Substitutions in a minibinder against ribosomal protein S18-alanine N-acetyltransferase

The starting design was a 77-residue minibinder that laid its second and third helices and its C-terminal loop against ribosomal protein S18-alanine N-acetyltransferase from Gemmatimonadota. All structures and binding outcomes here were computed predictions, with nothing measured experimentally.

Target: MGSVARGDIALPRRFMTAPLFAIRPTTADDVPAMASIEALAFSDPWPATSFHELLAHPFSRMATAVDDSGGIIGYCIMLQAADEAEIANIATAPGIRRRGVGARLLDDAIAAGTEAGVASMFLEVRESNAAARALYSSRGFVAVGRRRGYYRRPLEDALVLRRDVTAFE

Starting binder: MTAEEALAEFRELIEEFREENDEGDEIVRLELERLERFFESMERRIENDPENLEKHARSGELFLRDFISGKPRGGAL

Predicted complex (target, then binder):
């Protein structure tokens, strides 16, 4: 953060270069790029047909992160039902992960769920994925269960995480 | 189809999940609780929007089959 304790003059963080990407609703034209990201991000990737099916799914909210050139650099798929939501898939393009795209996608999904009246959000994550778990923990997700052998290549348990929406959000 | 037939199909799918899983497992009980909330949500949606009954029935089936399929989820951020 460029803004520090003052007395003196410091430029607020918002005078820095605007973020080089935006988040928008996913379209069918995004699916080829999403499938490519998926294949690189996961050892057992979803096929393109899964993305198309979810675009037609009435409880689905799909968001895409797009850079200044129109390139697809990440996505988040959230299913909303009753007072619950589940992040069914979230990924970022290789080489992009440290630019905060994943955090922005997660925050976008959380904001959307909150606006829709969601009381709790769920997701699964590989037990070994320390970086993802740290991000989720920083956003209030806590472990509530375990699915044995849920992931393949390699075989690994999933942790089931839950985030409750508080009255102050 | 009728509202009763659509809801019976949702119930059948939920019971199939119950029969194929061990309710002694805490995560299975959590999943069943979530499925019952979904059923109640669809019941209200069908009641409040009967003109779109077939749309609701199809979309509900798609959600339930996806939920029950067990496809791995979650990000590799």
């Amino acid at each position: 953060m460029g803004s520090v304790a003052r007395g003196d003059i410091a430029l607020p963080r918002r005078f820095m270069t605007a973020p080089l990407f935006a988040i928008r609703p996913t379209t069918a034209d995004d699916v080829p790029a999403m499938a490519s990201i998926e294949a690189l991000a996961f050892s057992d990737p979803w096929p393109a047909t899964s993305f198309h099916e979810l675009l037609a799914h009435p409880f689905s909210r799909m968001a895409t992160a797009v850079d200044d050139s129109g390139g697809i650099i990440g996505y988040c798929i959230m299913l909303q039902a009753a007072d619950e939501a589940e992040i069914a898939n979230i990924a970022t393009a290789p080489g992009i992960r440290r630019r905060g795209v994943g955090a922005r996608l997660l925050d976008d999904a959380i904001a959307a769920g909150t606006e829709a009246g969601v009381a709790s959000m769920f997701l699964e994550v590989r037990e070994s994925n320390a970086a993802a778990r740290a991000l989720y923990s920083s956003r209030g997700f806590v472990a509530v269960g375990r699915r044995r052998g849920y992931y393949r290549r390699p075989l690994e348990d999933a942790l089931v995480l839950r985030r409750d929406v508080t009255a102050f959000e | 189809m009728t509202a009763e037939e659509a809801l019976a199909e949702f119930r059948e799918l939920i019971e199939e999940f119950r029969e194929e899983n061990d309710e002694g497992d805490e995560i299975v009980r959590l999943e069943l609780e979530r499925l019952e909330r979904f059923f109640e949500s669809m019941e209200r949606r069908i009641e409040n929007d009967p003109e779109n009954l077939e749309k609701h029935a199809r979309s509900g089936e798609l959600f339930l089959r996806d939920f029950i399929s067990g496809k791995p989820r979650g990000g590799a951020l």

On binder helix 2, R34 and R37 paired with the target's acidic patch (D83, E84, E86), and E31 with target R147. Binder F38 and F63 met target F59 and A81, while the loop reached target A88, I90 and Y150. Each mutant was made from the baseline, the best design so far, and replaced it only where stated.

1. K71Y and P72V changed a lysine that grazed target Y150 and a proline resting on target Y150 and Y151. Predicted affinity was essentially unchanged. Y71 reached target W46, but V72 made little contact and binder R73 lost its salt bridge, so gains and losses may have cancelled.

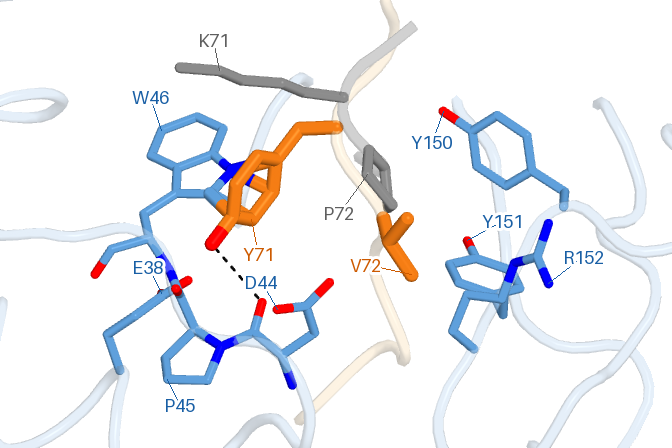
K71Y and P72V near target W46 and Y150, with old side chains gray, new ones orange and target residues blue. Here and below, any dashes link polar atoms that lie close in one sampled model; the discussion ignores those that don't recur across predictions.

2. S59D and L77R replaced a helix 3 serine against target P58 and the terminal leucine against target I90, G102 and Y136. The modelled interface improved greatly, and both substitutions entered the baseline. D59 added target F59, while R77 paired with target E38 and lay against F42, W46 and Y151. Binder G75 gained backbone hydrogen bonds. Arginine plausibly suited those acidic and aromatic partners, though neither substitution was tested alone.

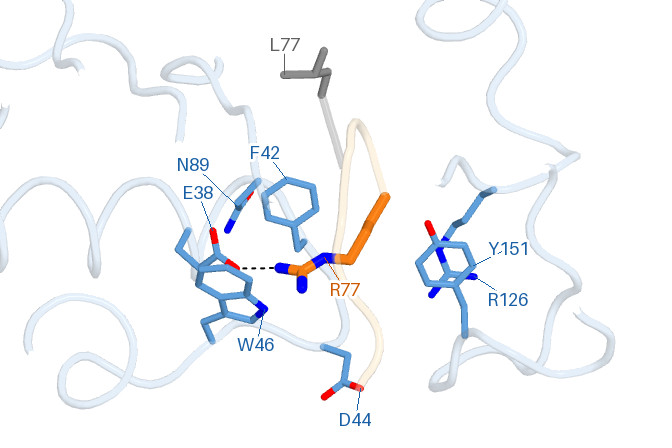
L77R with target E38, F42, W46 and Y151, the old binder overlaid on the new pose.

3. D59M and G75W altered the aspartate on target P58 and F59 and a glycine bonded to the backbone of target I90 and E124. Predicted affinity decreased. M59 kept only target F59, and W75 exchanged those bonds for contact with target W46, probably a poor trade.

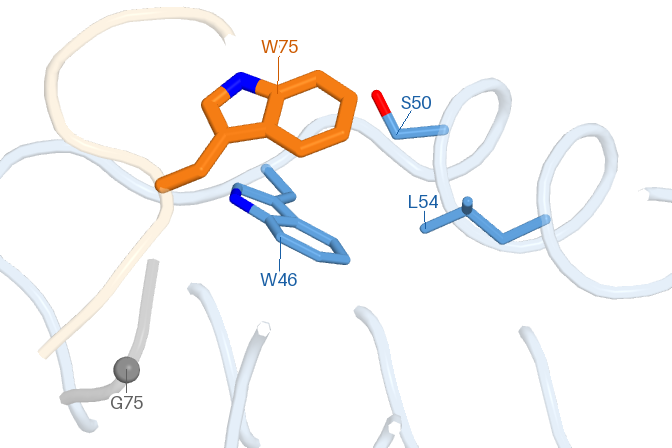
G75W with target W46, S50 and L54, the old binder overlaid on the new pose.

4. R37W and K71E replaced an arginine salt-bridged to target D83 and E84 and a lysine whose backbone bonded to target Y150. The predicted effect was strongly negative. No reliable binding geometry emerged, so contacts could not explain it, although losing positive charge near acidic residues was a plausible cause.

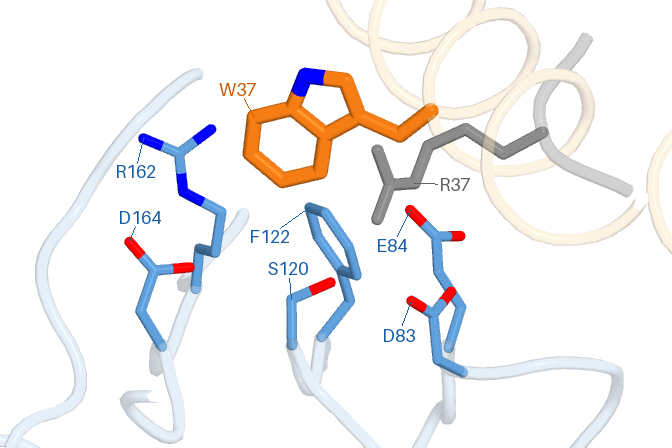
R37W near target D83 and E84.

5. S41K and G74W changed a helix 2 serine on target A82 and a loop glycine bonded to the backbone of target A88. The modelled interface deteriorated. K41 kept its contact, but W74 only brushed target Y150 and its neighbours lost contacts, suggesting the loop had little room for bulk there.

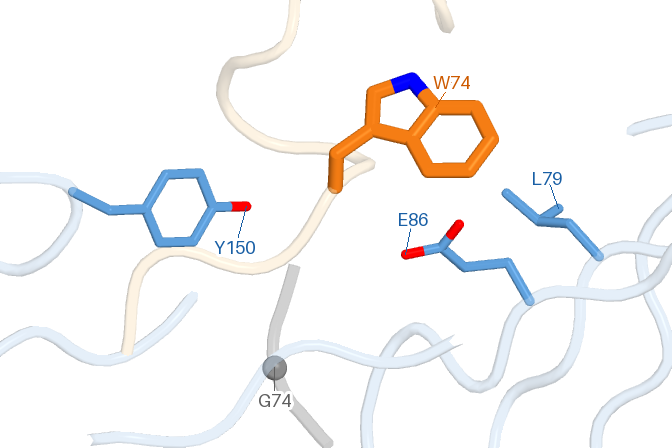
G74W with target L79, E86 and Y150, the old binder overlaid on the new pose.

6. R45S and L62F replaced a helix 2 arginine skimming target F59 and a helix 3 leucine on target H57 and P58. The predicted effect was negative. S45 made no lasting contact, and F62 traded target P58 for F59. Binder D59 also left P58, so the ring may have disturbed the helix's fit.

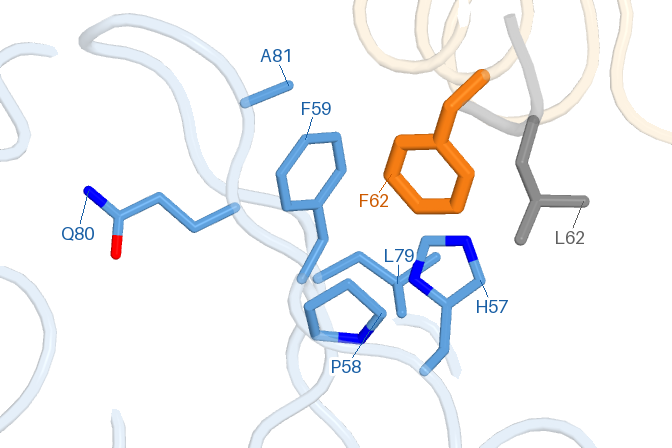
L62F near target H57, P58 and F59.

7. I27L and S41Y, both on helix 2, changed an isoleucine against target G145, R147 and V160 and the serine on target A82. Predicted affinity increased, making this mutant the baseline. L27 kept the same partners, while Y41 spread over target F59, A81 and A82. That broader nonpolar contact was a likely contributor, though it was not isolated.

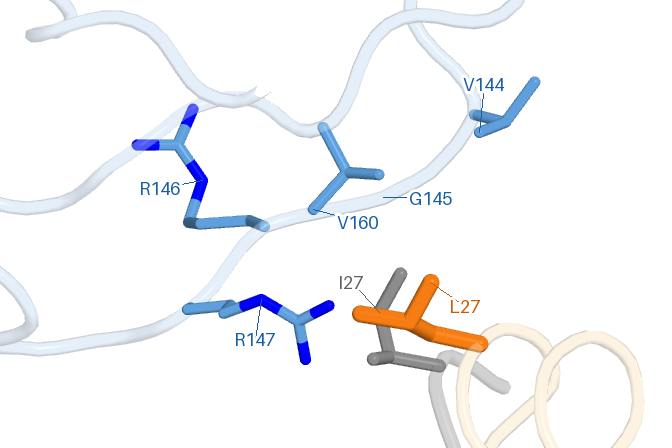
I27L near target G145, R147 and V160.

8. D59L and G70R replaced the aspartate on target P58 and F59 and a loop glycine grazing target Y150. The modelled interface deteriorated. L59 retained only target P58, and R70 approached target R147, so both reduced packing and charge repulsion may have mattered.

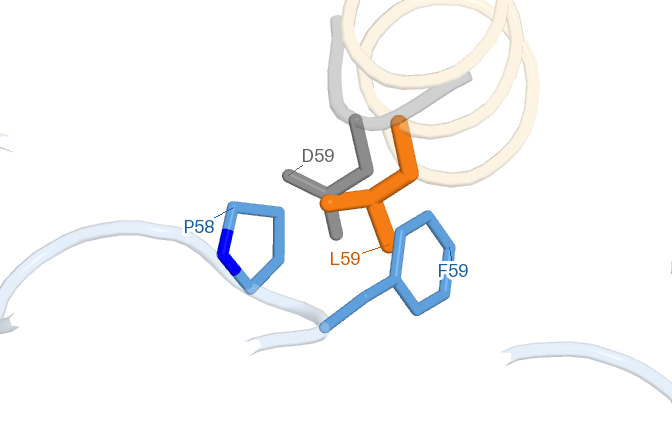
D59L beside target P58 and F59.

9. L27F and R73V changed the leucine on target G145, R147 and V160 and a loop arginine that paired with target E86 and contacted A88, Y150 and Y151. Predicted affinity decreased sharply. F27 lost target G145, V73 held only target Y150, and binder E31 lost its salt bridge. The missing charge pairs probably contributed.

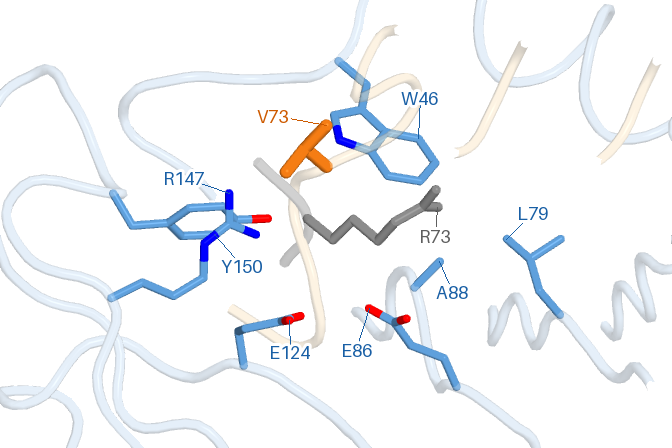
R73V near target E86, A88 and Y150.

10. D59I and K71M replaced the aspartate on target P58 and F59 and the lysine backbone-bonded to target Y150. The modelled interface deteriorated badly. I59 kept both partners, M71 moved to target W46 and P47, and binder L62 left target P58. These modest shifts did not explain so large a loss.

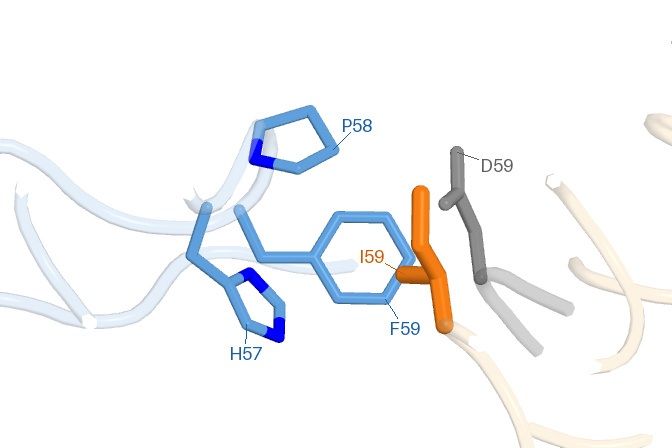
D59I beside target H57, P58 and F59.

11. Y41M and F63Y altered two rings that both lay on target F59 and A81, with Y41 also covering A82. The predicted effect was neutral. Both new side chains kept those contacts, suggesting that methionine could supply similar packing and that the added hydroxyl was tolerated.

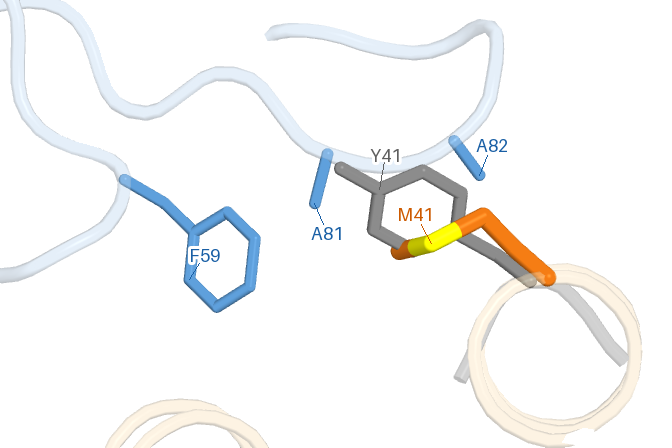
Y41M beside target F59, A81 and A82.

12. R37Y and A76L replaced the arginine paired with target D83 and E84 and a loop alanine against target Y136. Predicted affinity decreased steeply. Y37 hydrogen-bonded to target D83, and L76 reached target I90, G102 and N129. The added contacts apparently could not replace the salt bridges, though leucine may also have strained the loop.

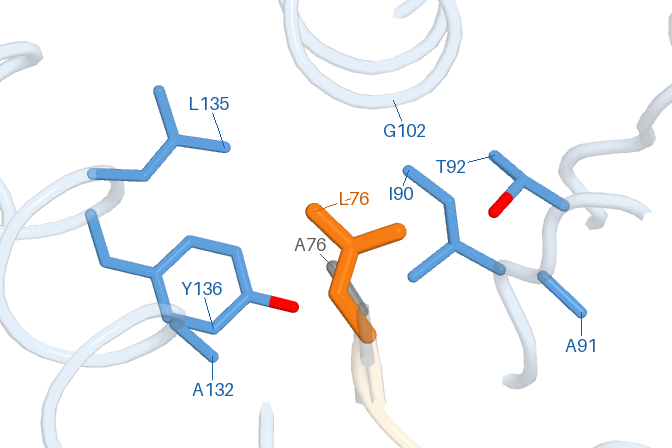
A76L near target I90, G102 and Y136.

13. F63N and R77M changed the ring on target F59 and A81 and the terminal arginine, which in this baseline lay on target F42 near R126. The predicted effect was severely negative. The binder could not be placed with confidence, leaving lost aromatic packing or lost charge as guesses.

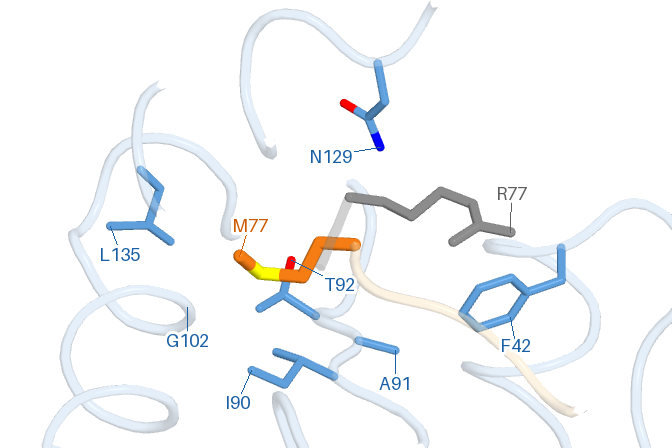
R77M near target F42, I90 and N129.

14. E31L and Y41W replaced the glutamate paired with target R147 and the tyrosine on target F59, A81 and A82. Predicted affinity held about level. L31 scarcely reached target R147, while W41 covered the same patch as tyrosine, suggesting that this salt bridge was dispensable.

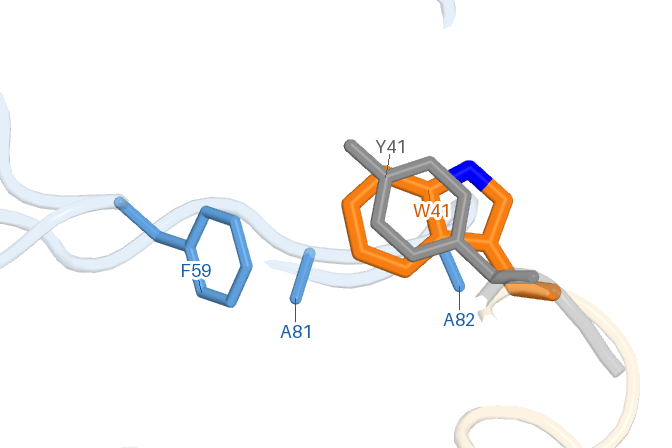
Y41W beside target F59, A81 and A82.

15. R34L and L62F changed the arginine bridging target E84 and E86 and the leucine on target H57 and P58. The modelled interface deteriorated greatly. L34 still touched target E84 and F122 but formed no salt bridges, and F62 kept only target H57. Lost charge pairing seemed important, since the earlier L62F mutant had suffered less.

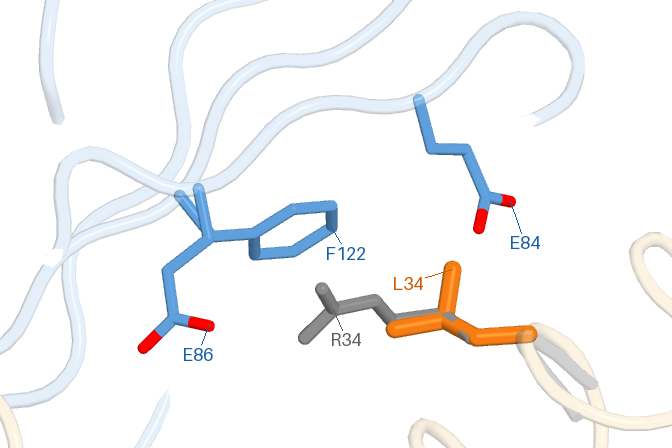
R34L near target E84, E86 and F122.

16. L30F and F63Q replaced a helix 2 leucine on target V144 and the ring on target F59 and A81. A large decrease in predicted affinity followed. F30 added target F122 and R162, and Q63 bonded to the backbone of target Q80. However, the binder shifted, its F38 and Y41 left target F59, and its R34 lost target E86, probably outweighing those gains.

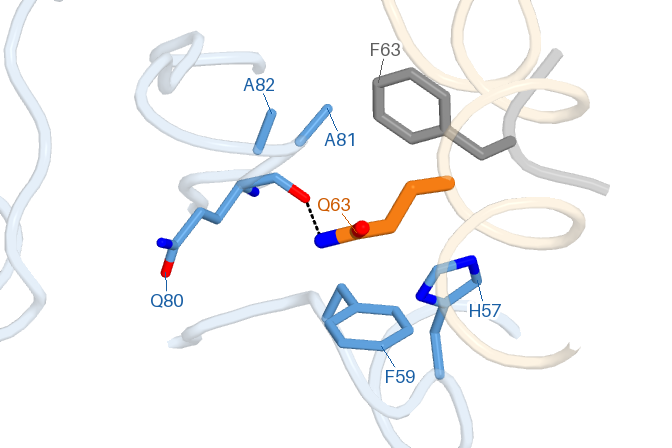
F63Q near target F59, Q80 and A81.

17. Y41R and L62V changed the tyrosine on target F59, A81 and A82 and the leucine on target H57 and P58. The predicted effect was strongly negative. R41 touched only target A82, while V62 kept its partners. A charged side chain and a shorter one may have covered this largely nonpolar surface less well.

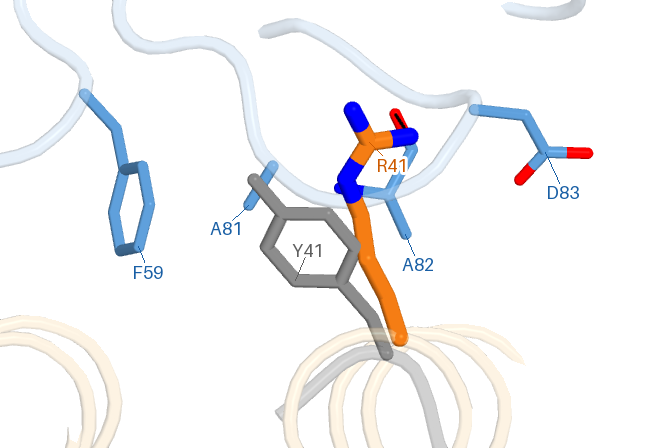
Y41R near target F59, A81 and A82.

18. F63Y and P72F replaced the ring on target F59 and A81 and the proline on target Y150. Predicted affinity increased greatly, and both were kept. Y63 held the same partners, while F72 settled among target W46, S50, E53, L54 and H57. Binder K71 and R73 gained salt bridges to target E53 and E124, respectively. Because F63Y had appeared in a neutral mutant, the new aromatic packing at 72 was the likelier cause.

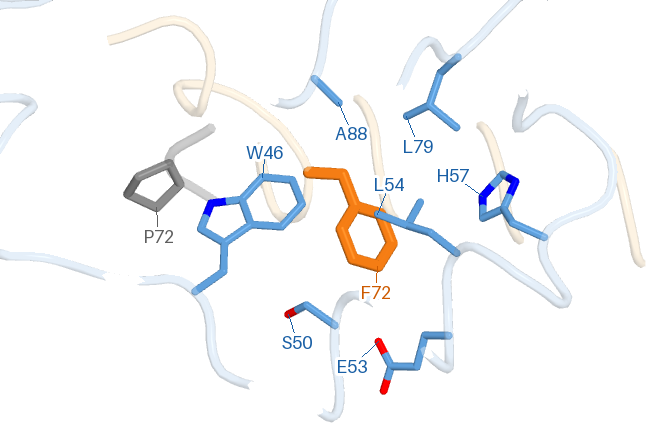
P72F with target W46, S50, E53, L54 and H57, the old binder overlaid on the new pose.

That mutant was the best overall, carrying I27L, S41Y, S59D, F63Y, P72F and L77R. Its interface was confidently modelled, with predicted affinity far above the start.

Final binder: MTAEEALAEFRELIEEFREENDEGDELVRLELERLERFFEYMERRIENDPENLEKHARDGELYLRDFISGKFRGGAR

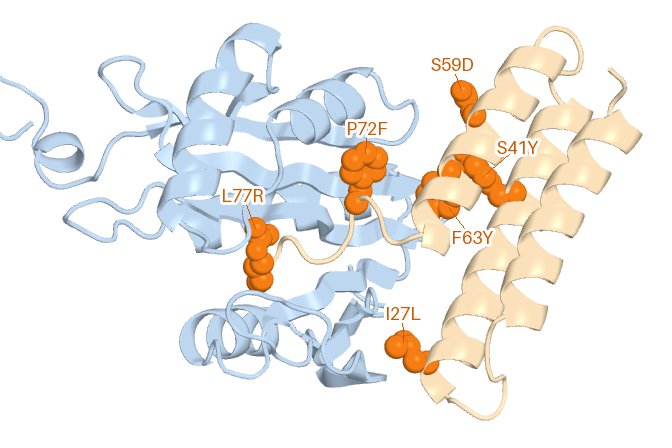
The final complex, target pale blue and binder pale orange, with side chains that differ from the start as orange spheres.

Although paired substitutions left individual contributions uncertain, the predictions favored arginines at binder positions 34 and 37 against the target's acidic patch, and at 73 and 77 near other acidic residues. Around target H57 to F59 and A81, they favored an aromatic ring at binder 63, leucine at 62 and aspartate at 59, with tyrosine, methionine or tryptophan at 41. In the loop, they favored phenylalanine at 72 and glycines at 74 and 75 for backbone hydrogen bonding. They disfavored mutants that removed those arginines, enlarged those glycines, put an amide at 63 or made 59 hydrophobic.